Engineer: One residue stands out at this site: a lone methionine near the end of an alanine-rich helix. The target is an Hsp70 family protein from Campylobacterales, a relative of the well-known chaperones, and the chain shown may be only one domain of it.
Target sequence: GLSDSEIEKMVKDAELHKEEDARKKEVIEARNQADSLAHQTQKSLDEHKTNLNENDANEIQNAINALKECVKNDNATKVELEDKTKLLAQAAQKLGEAMANKNNAEQPKKKDDDVIDAEVE
The binder is a 70-residue minibinder.
Starting binder sequence: SDDVAFIAYILFMLIAIESGSEEALRLAREVRRNSLDEGELRRELREFRRRFGGNPRFRKRFRLFEKILS

Co-folded model of the target and the binder:
Amino acid sequence: GLSDSEIEKMVKDAELHKEEDARKKEVIEARNQADSLAHQTQKSLDEHKTNLNENDANEIQNAINALKECVKNDNATKVELEDKTKLLAQAAQKLGEAMANKNNAEQPKKKDDDVIDAEVE
Amino acid sequence: SDDVAFIAYILFMLIAIESGSEEALRLAREVRRNSLDEGELRRELREFRRRFGGNPRFRKRFRLFEKILS
Repeated sequence: GLSDSEIEKMVKDAELHKEEDARKKEVIEARNQADSLAHQTQKSLDEHKTNLNENDANEIQNAINALKECVKNDNATKVELEDKTKLLAQAAQKLGEAMANKNNAEQPKKKDDDVIDAEVE
Repeated sequence: SDDVAFIAYILFMLIAIESGSEEALRLAREVRRNSLDEGELRRELREFRRRFGGNPRFRKRFRLFEKILS
């Protein structure tokens, strides 16, 4: 069997490996989420571009492109990936609003029940 | 629909990044993996609105919810 000293060294080495793997996992997760947002936003932009003015569509496209470049950078940090992801998500809120307004405009959201906000307790 | 999923993903990602919420990060992963149907997504969005709707930092983001959930 292994000596107590050998066992202690194996445990320490395993802990260092676990910590390194955790840091690598965080970057991989940030990269995967950044990549997914860029692709999903591109799809939604292509489908709904006609509901946006040209300036908003260009802003969103530019943010998509910048995030895709960050994703391609093997040296990108978790912080860099998350910052670009946040900027894209913020820009994409206008796209989300256009998507929501189209759905609401095509369906009457009002029924007789819409006035039930009075005195219900 | 794909609209609710996209909006949910944006919201969960923003909350996760801005607040460090592990639950928001978990939900963002579930949306990315397409593991929630629309009913489940709407339920999670309503719960987040209930828990975080009073936070002024996120109020603009929940305005989008109102349009989708109404």
What does it do around that methionine?

Analyst: The methionine is the target's Met99. The binder's Asp3 and Phe6, both on helix 1, rest against it. Helix 1 continues along the target's Ala89 and Ala92 towards Lys86, while Tyr9 reaches across to Gln33, Ser36 and Leu37. Binder helix 2 sits near the target's Glu29, and helix 4 near Gly96 to Ala100. None of this is measured: the structures are models, and binding effects are predicted by scoring those modelled interfaces.

Engineer: The first mutant combines L25R on helix 2 with F65Y and I68M on helix 4. Where does it stand relative to the current lead, the starting design?

Analyst: Before the change, the binder's Leu25 only grazes the target's Gln33, Phe65 has no steady contact, and Ile68 touches Ala100. The mutant is predicted to bind ahead of the lead and replaces it. Arg25 now forms a salt bridge with the target's Glu82, though it also sits near Lys78, a like charge. Tyr65 and Met68 show no steady contact. The opposite charges at Arg25 and Glu82 may help, but the three mutations aren't separated.

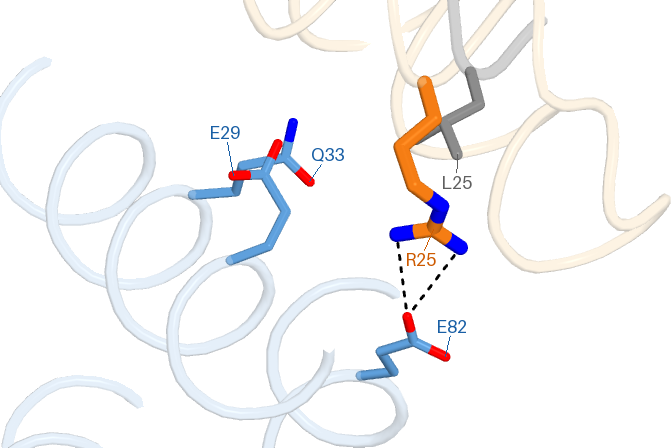
L25R in close-up, old side chain gray and new one orange, with the target's Glu29, Gln33 and Glu82 in blue. Throughout, dashed lines are the polar contacts of just the one model drawn; the description keeps to bonds found in a majority of the models.

Engineer: Next is D3E, on helix 1. Should it be considered a gain-of-binding mutation?

Analyst: The binder's Asp3 lies against the target's Met99 and close to Glu47, which is also acidic. The answer is no: predicted binding is about neutral, and the lead stays. Glu3 still touches Met99. The charge is unchanged and the side chain only slightly longer, which probably explains the small effect.

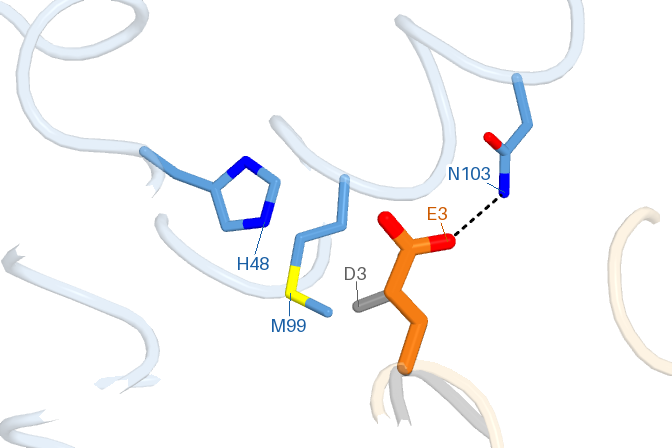
D3E beside the target's His48, Met99 and Asn103.

Engineer: Does I17L, further along helix 1, give the target a stronger partner than the current lead?

Analyst: The binder's Ile17 sits against the target's Glu82, Thr85 and Lys86. Yes, Leu17 is predicted to make a stronger partner, and it is carried forward. It touches the same three residues, while the neighbouring Leu14 trades Lys86 for Gln90 and Gln93. Leucine is the same size as isoleucine but differently branched, so a better fit is a reasonable inference.

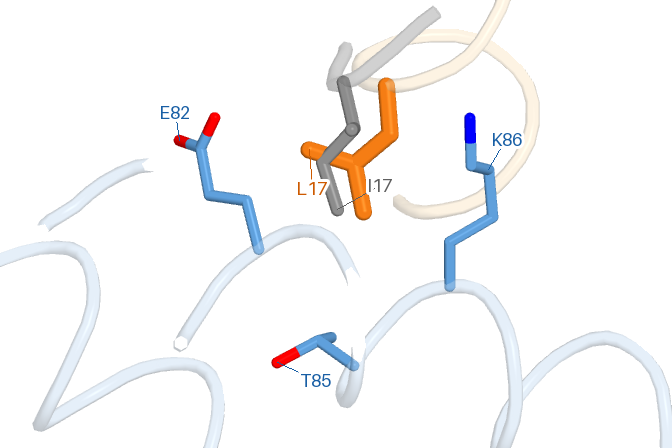
I17L beside the target's Glu82, Thr85 and Lys86.

Engineer: Now Y9N on helix 1, with Y65F and M68F on helix 4. Where does that mutant stand?

Analyst: The binder's Tyr9 hydrogen-bonds to the backbone of the target's Gln33 and covers Ser36 and Leu37. Tyr65 touches Gln93 and Gly96, and Met68 touches Met99 and Ala100. The mutant is predicted to fall behind, so the lead is kept. Asn9 merely brushes Leu37, Phe65 keeps only Gly96, and Phe68 keeps both of its contacts. Losing the large aromatic ring at position 9 is a likely cause, though not an isolated one.

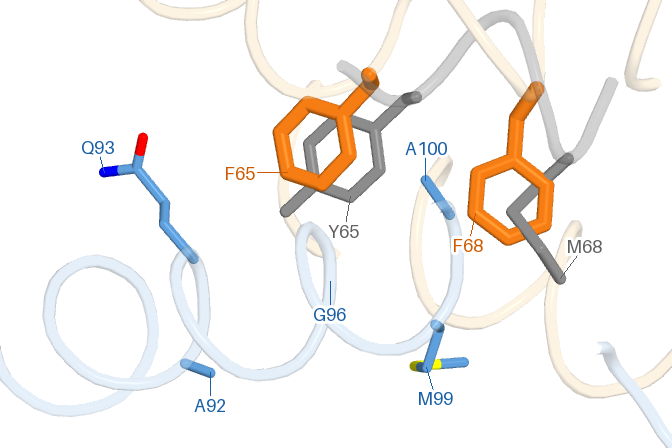
M68F and Y65F beside the target's Ala92, Gln93, Gly96, Met99 and Ala100.

Engineer: Should D2K, at the start of helix 1, together with L64S on helix 4, be considered gain-of-binding?

Analyst: The binder's Asp2 has a salt bridge with the target's Lys43, and Leu64 lies against Glu97. Yes, the pair is predicted to gain binding and becomes the current lead. Lys2 now faces Lys43, like against like, while Ser64 still touches Glu97. Tyr65 adds contacts with Glu97 and Ala100, and Met68 gives up Ala100. The contacts don't explain the gain, least of all at position 2, where an attraction is lost.

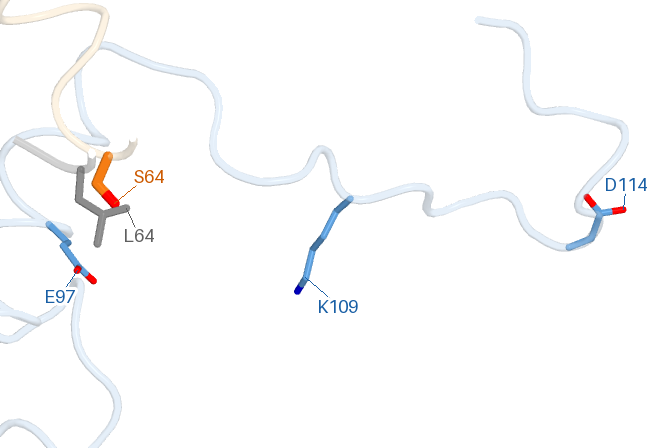
L64S beside the target's Glu97, Lys109 and Asp114.

Engineer: Does a mutant with L17Y, R29K and R32H make a stronger partner? The last two are on helix 2.

Analyst: The binder's Leu17 touches the target's Glu82, Thr85 and Lys86. Arg29 lies on Glu29, and Arg32 forms a salt bridge with Glu29 while covering Asn32, Gln33 and Ser36. This mutant is predicted to be a far weaker partner, and the lead stays. Tyr17 keeps its contacts and Lys29 gains a salt bridge with Glu29, but His32 reaches only Ser36. Arg25 also loses its salt bridge with Glu82. The shorter side chain at 32 may contribute; the mutations can't be told apart here.

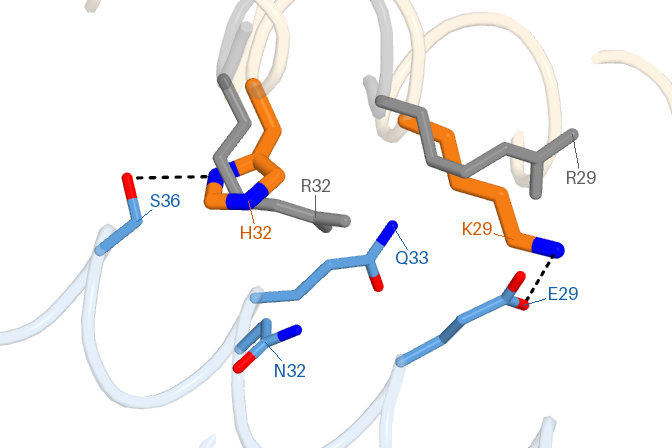
R32H and R29K beside the target's Glu29, Asn32, Gln33 and Ser36.

Engineer: S64L restores the original leucine, this time with L11M on helix 1. Where does that mutant stand?

Analyst: The binder's Ser64 touches the target's Glu97, and Leu11 just reaches Gln93. The mutant is predicted to be about level, so the lead is unchanged. Both new side chains keep those contacts, although Tyr65 loses Glu97 and Ala100. Position 64 seems to accept either a small polar or a larger greasy residue, unless L11M hides a difference.

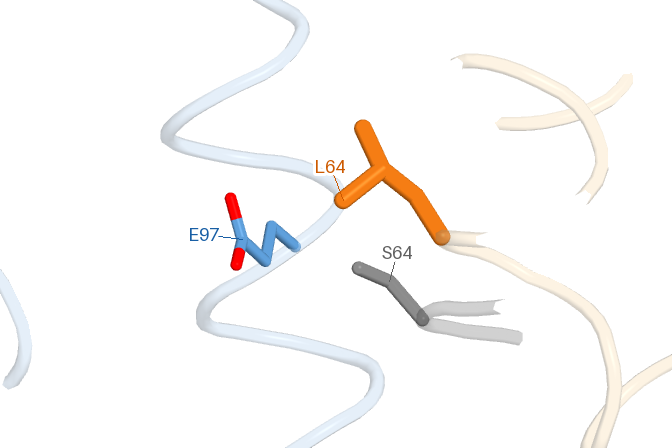
S64L beside the target's Glu97.

Engineer: Should R61T, on helix 4, be considered gain-of-binding?

Analyst: The binder's Arg61 lies against the target's Gln93. Yes, R61T is predicted to gain binding, and it joins the lead. Thr61 hydrogen-bonds to Gln93, while Arg32 loses its salt bridge with Glu29. A small polar side chain probably suits the polar glutamine better than a long charged one.

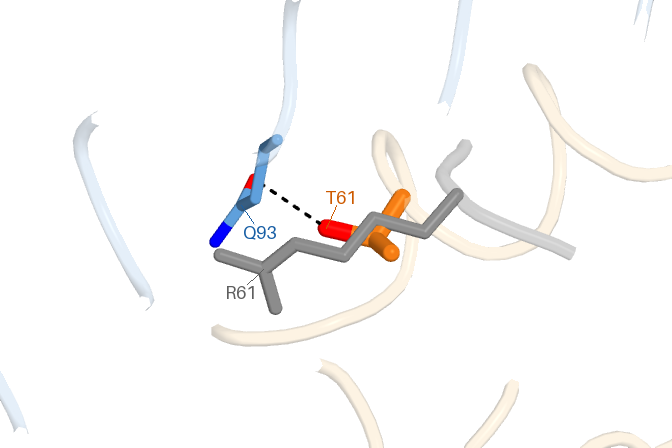
R61T beside the target's Gln93.

Engineer: Three helix 1 mutations together: D3N, Y9L and L17Y. Is that a stronger partner?

Analyst: The binder's Asp3 touches the target's Met99, Tyr9 holds the Gln33 backbone, Ser36 and Leu37, and Leu17 covers Glu82, Thr85 and Lys86. The mutant is predicted to be a far weaker partner and is dropped. Asn3 only skims His48, Leu9 keeps just Leu37, and Tyr17 keeps just Lys86. Leu9 has neither the ring nor the hydroxyl of tyrosine, a plausible part of the loss, but the three are not separated.

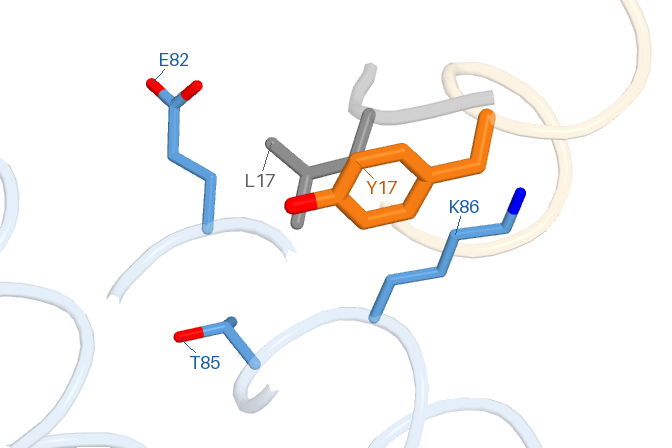
L17Y beside the target's Glu82, Thr85 and Lys86.

Engineer: Where does I10K with E18D, both on helix 1, stand?

Analyst: The binder's Ile10 nestles against the target's Ala89 and Ala92. Glu18 touches Lys86 and hydrogen-bonds to Gln90. The mutant is predicted to be far behind, and the lead stays. The model no longer places either new side chain reliably, so no new contacts can be described. A charged lysine is likely a poor match for the alanines, though E18D may share the blame.

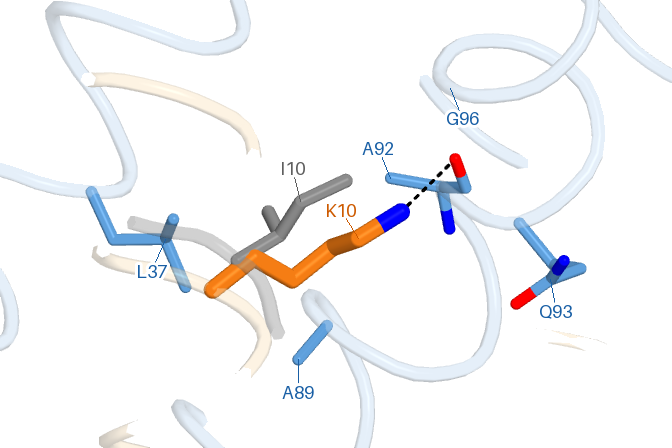
I10K beside the target's Leu37, Ala89, Ala92, Gln93 and Gly96.

Engineer: Should Y9H, on its own, be considered gain-of-binding?

Analyst: The binder's Tyr9 has its hydrogen bond to the backbone of the target's Gln33 and its contacts with Ser36 and Leu37. No, predicted binding is about neutral, and the lead is kept. His9 loses the hydrogen bond but still covers Ser36 and Leu37, while Arg32 regains a salt bridge with Glu29. Histidine is also aromatic, which may be why it serves here.

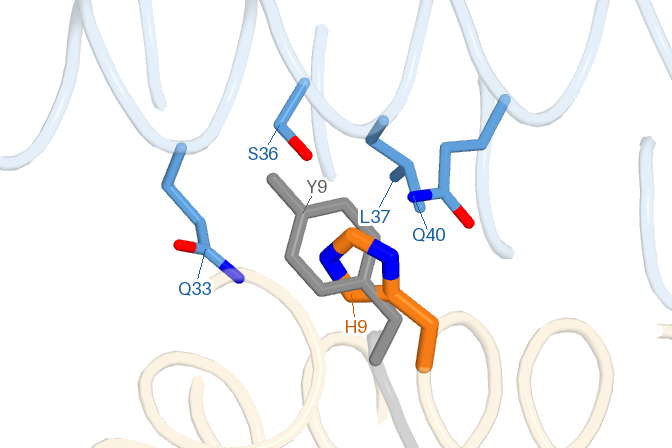
Y9H beside the target's Gln33, Ser36, Leu37 and Gln40.

Engineer: Does M13A, on helix 1, give the target a stronger partner?

Analyst: The binder's Met13 rests on the target's Gln33. The mutant is predicted to be a roughly equivalent partner, so the lead doesn't change. Ala13 has no steady contact, but Tyr9 adds Gln40, Ile10 adds Gln93, and Arg32 adds a salt bridge with Glu29. Those gains may offset the smaller side chain.

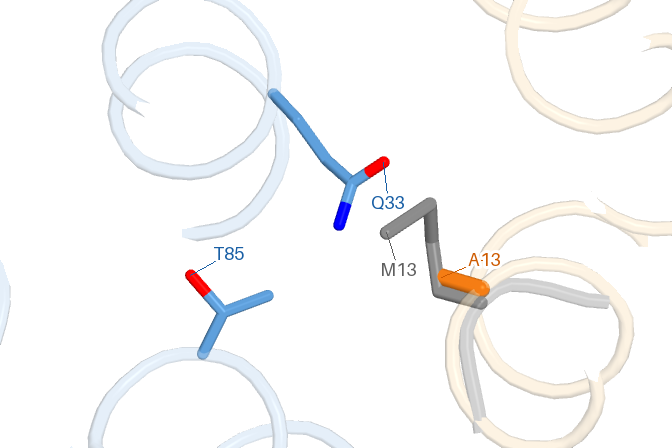
M13A beside the target's Gln33 and Thr85.

Engineer: S1E changes the loop residue ahead of helix 1. Where does it stand?

Analyst: The binder's Ser1 has no steady contact with the target. The mutant is predicted to rank behind the lead, which stays. Glu1 has no steady contact either, so the contacts leave the drop unexplained.

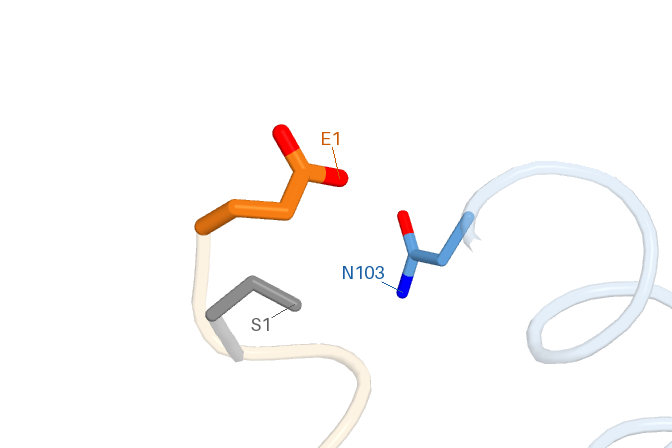
S1E near the target's Asn103, with the old binder laid onto the new pose.

Engineer: Should R32A, a single mutation on helix 2, be considered gain-of-binding?

Analyst: The binder's Arg32 covers the target's Gln33 and Ser36. No, it is predicted to lose binding, and the lead is kept. Ala32 hardly meets Ser36. Here the mutation stands alone, so the loss belongs to position 32, probably because alanine is too short to replace arginine's contacts.

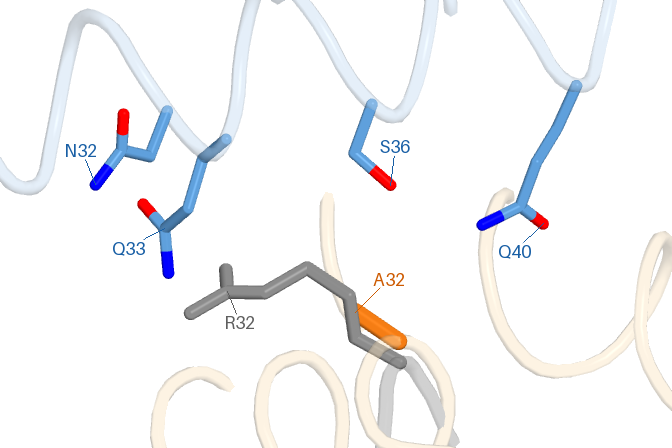
R32A beside the target's Asn32, Gln33, Ser36 and Gln40.

Engineer: Is I7T on helix 1, with R25Y on helix 2 and K67R on helix 4, a stronger partner?

Analyst: The binder's Ile7 touches the target's Gly96, Met99 and Ala100, Arg25 has its salt bridge with Glu82, and Lys67 has no steady contact. The mutant is predicted to be a far weaker partner and is not kept. Thr7 scarcely meets Met99, and Tyr25 only skims Gln33 and Glu82. Arg67 does gain Ala100 and a hydrogen bond to Asn104. Losing greasy contact at 7 and charge pairing at 25 may outweigh that, but the shares are unknown.

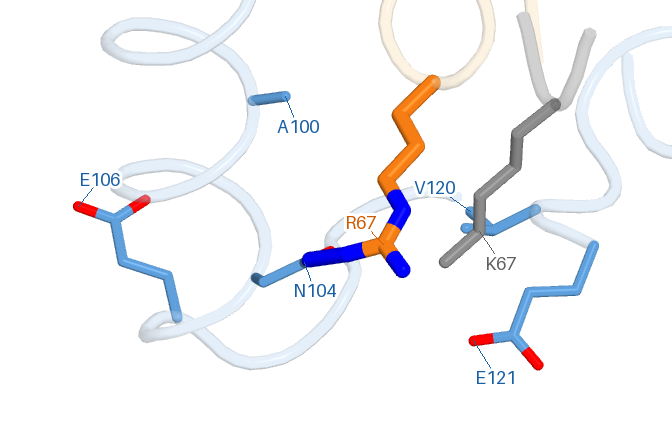
K67R beside the target's Ala100, Asn104, Glu106, Val120 and Glu121.

Engineer: Where does L14P, in the middle of helix 1, stand?

Analyst: The binder's Leu14 touches the target's Ala89 and Gln93. The mutant is predicted to be far behind, so the lead stays. Pro14 keeps Ala89 but loses Gln93, and the hydrogen bonds from Glu18 to Gln90 and from Thr61 to Gln93 disappear. Proline tends to disrupt helices, so the damage probably goes beyond one side chain.

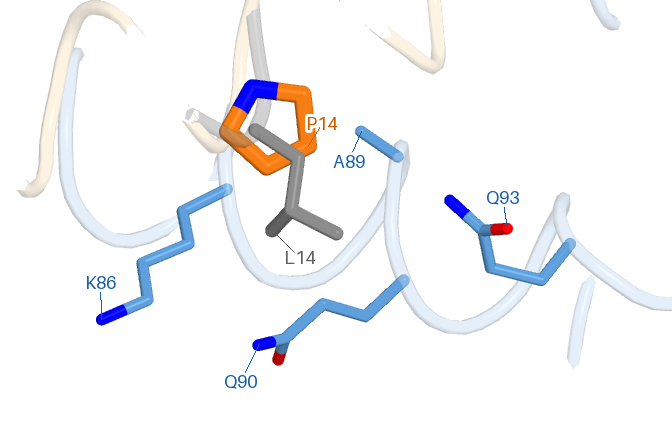
L14P beside the target's Lys86, Ala89, Gln90 and Gln93.

Engineer: Should R29D with R32N, both on helix 2, be considered gain-of-binding?

Analyst: The binder's Arg29 lightly touches the target's Glu29, and Arg32 covers Gln33 and Ser36. No, the pair is predicted to lose binding by a large margin, and the lead is kept. Asp29 just reaches Gln33, while Asn32 hydrogen-bonds to Ser36 and Gln40. Removing two positive charges near the acidic Glu29 is a likely cause, and the new hydrogen bonds don't appear to compensate.

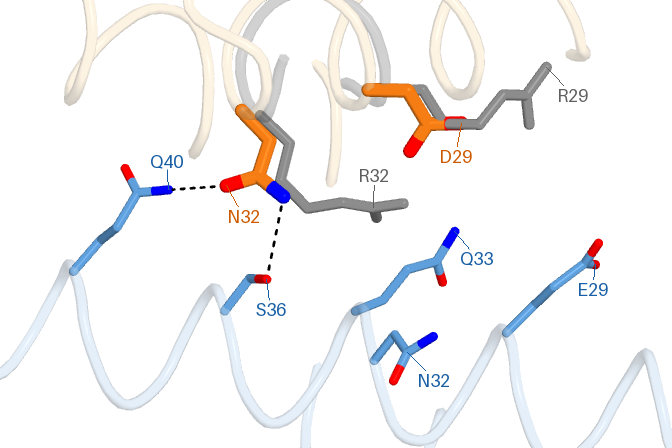
R32N and R29D beside the target's Glu29, Asn32, Gln33, Ser36 and Gln40.

Engineer: Does I7L on helix 1, with K67Y on helix 4, give the target a stronger partner?

Analyst: The binder's Ile7 touches the target's Gly96, Met99 and Ala100, and Lys67 has no steady contact. The mutant is predicted to be a weaker partner, and the lead stays. Leu7 loses Ala100, while Tyr67 gains Ala100 and Asn103. Tyr65 gives up Ala100 in turn. These mixed contacts don't clearly account for the drop.

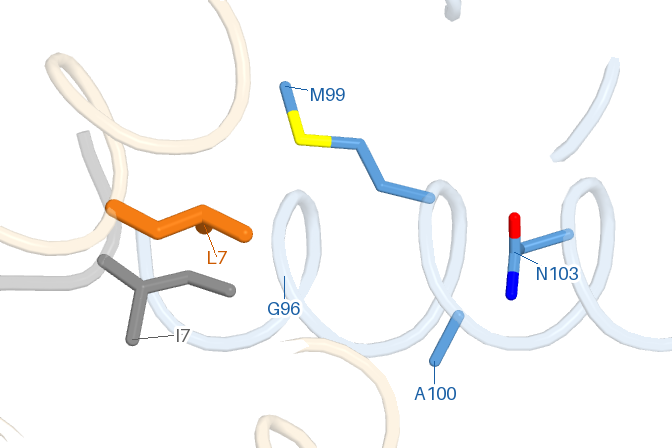
I7L beside the target's Gly96, Met99, Ala100 and Asn103.

Engineer: Which design is the overall best, then?

Analyst: The one that has led since R61T. It carries D2K, I17L, L25R, R61T, L64S, F65Y and I68M, and is predicted to bind far better than the start. Whether it really binds is unknown.
Final binder sequence: SKDVAFIAYILFMLIALESGSEEARRLAREVRRNSLDEGELRRELREFRRRFGGNPRFRKTFRSYEKMLS

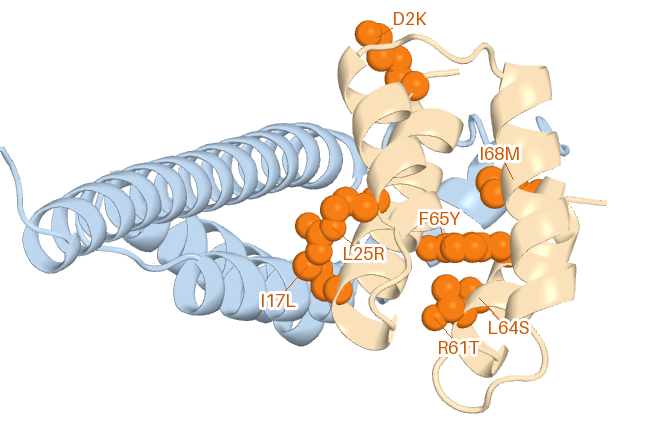
The whole final complex, target pale blue and binder pale orange, with the side chains that differ from the start as orange spheres.

Engineer: What does this target want from a binder?

Analyst: The predictions favor a greasy helix 1 along the target's alanine-rich helix. Leucine at 17 is the clearest preference: it beats isoleucine directly, and tyrosine appears only in mutants that fall far behind. Isoleucine at 7 and 10 is favored more tentatively, since its replacements were always tested in company. Position 14 should avoid proline.

At 9, keep an aromatic residue: histidine matches tyrosine, while asparagine and leucine appear only in weaker combinations. On helix 2, keep arginine at 32, where alanine alone costs binding and histidine and asparagine sit in far weaker mutants. Arginine at 25 fits the target's Glu82, though its benefit is not isolated. On helix 4, threonine at 61 suits Gln93.

Some positions are forgiving: 13 accepts alanine, 3 accepts either acid, and 64 probably accepts serine or leucine. Avoid glutamate at 1, even though the reason is unclear. And don't count contacts alone: at 67, arginine and tyrosine both add them, yet both belong to mutants predicted to bind less well.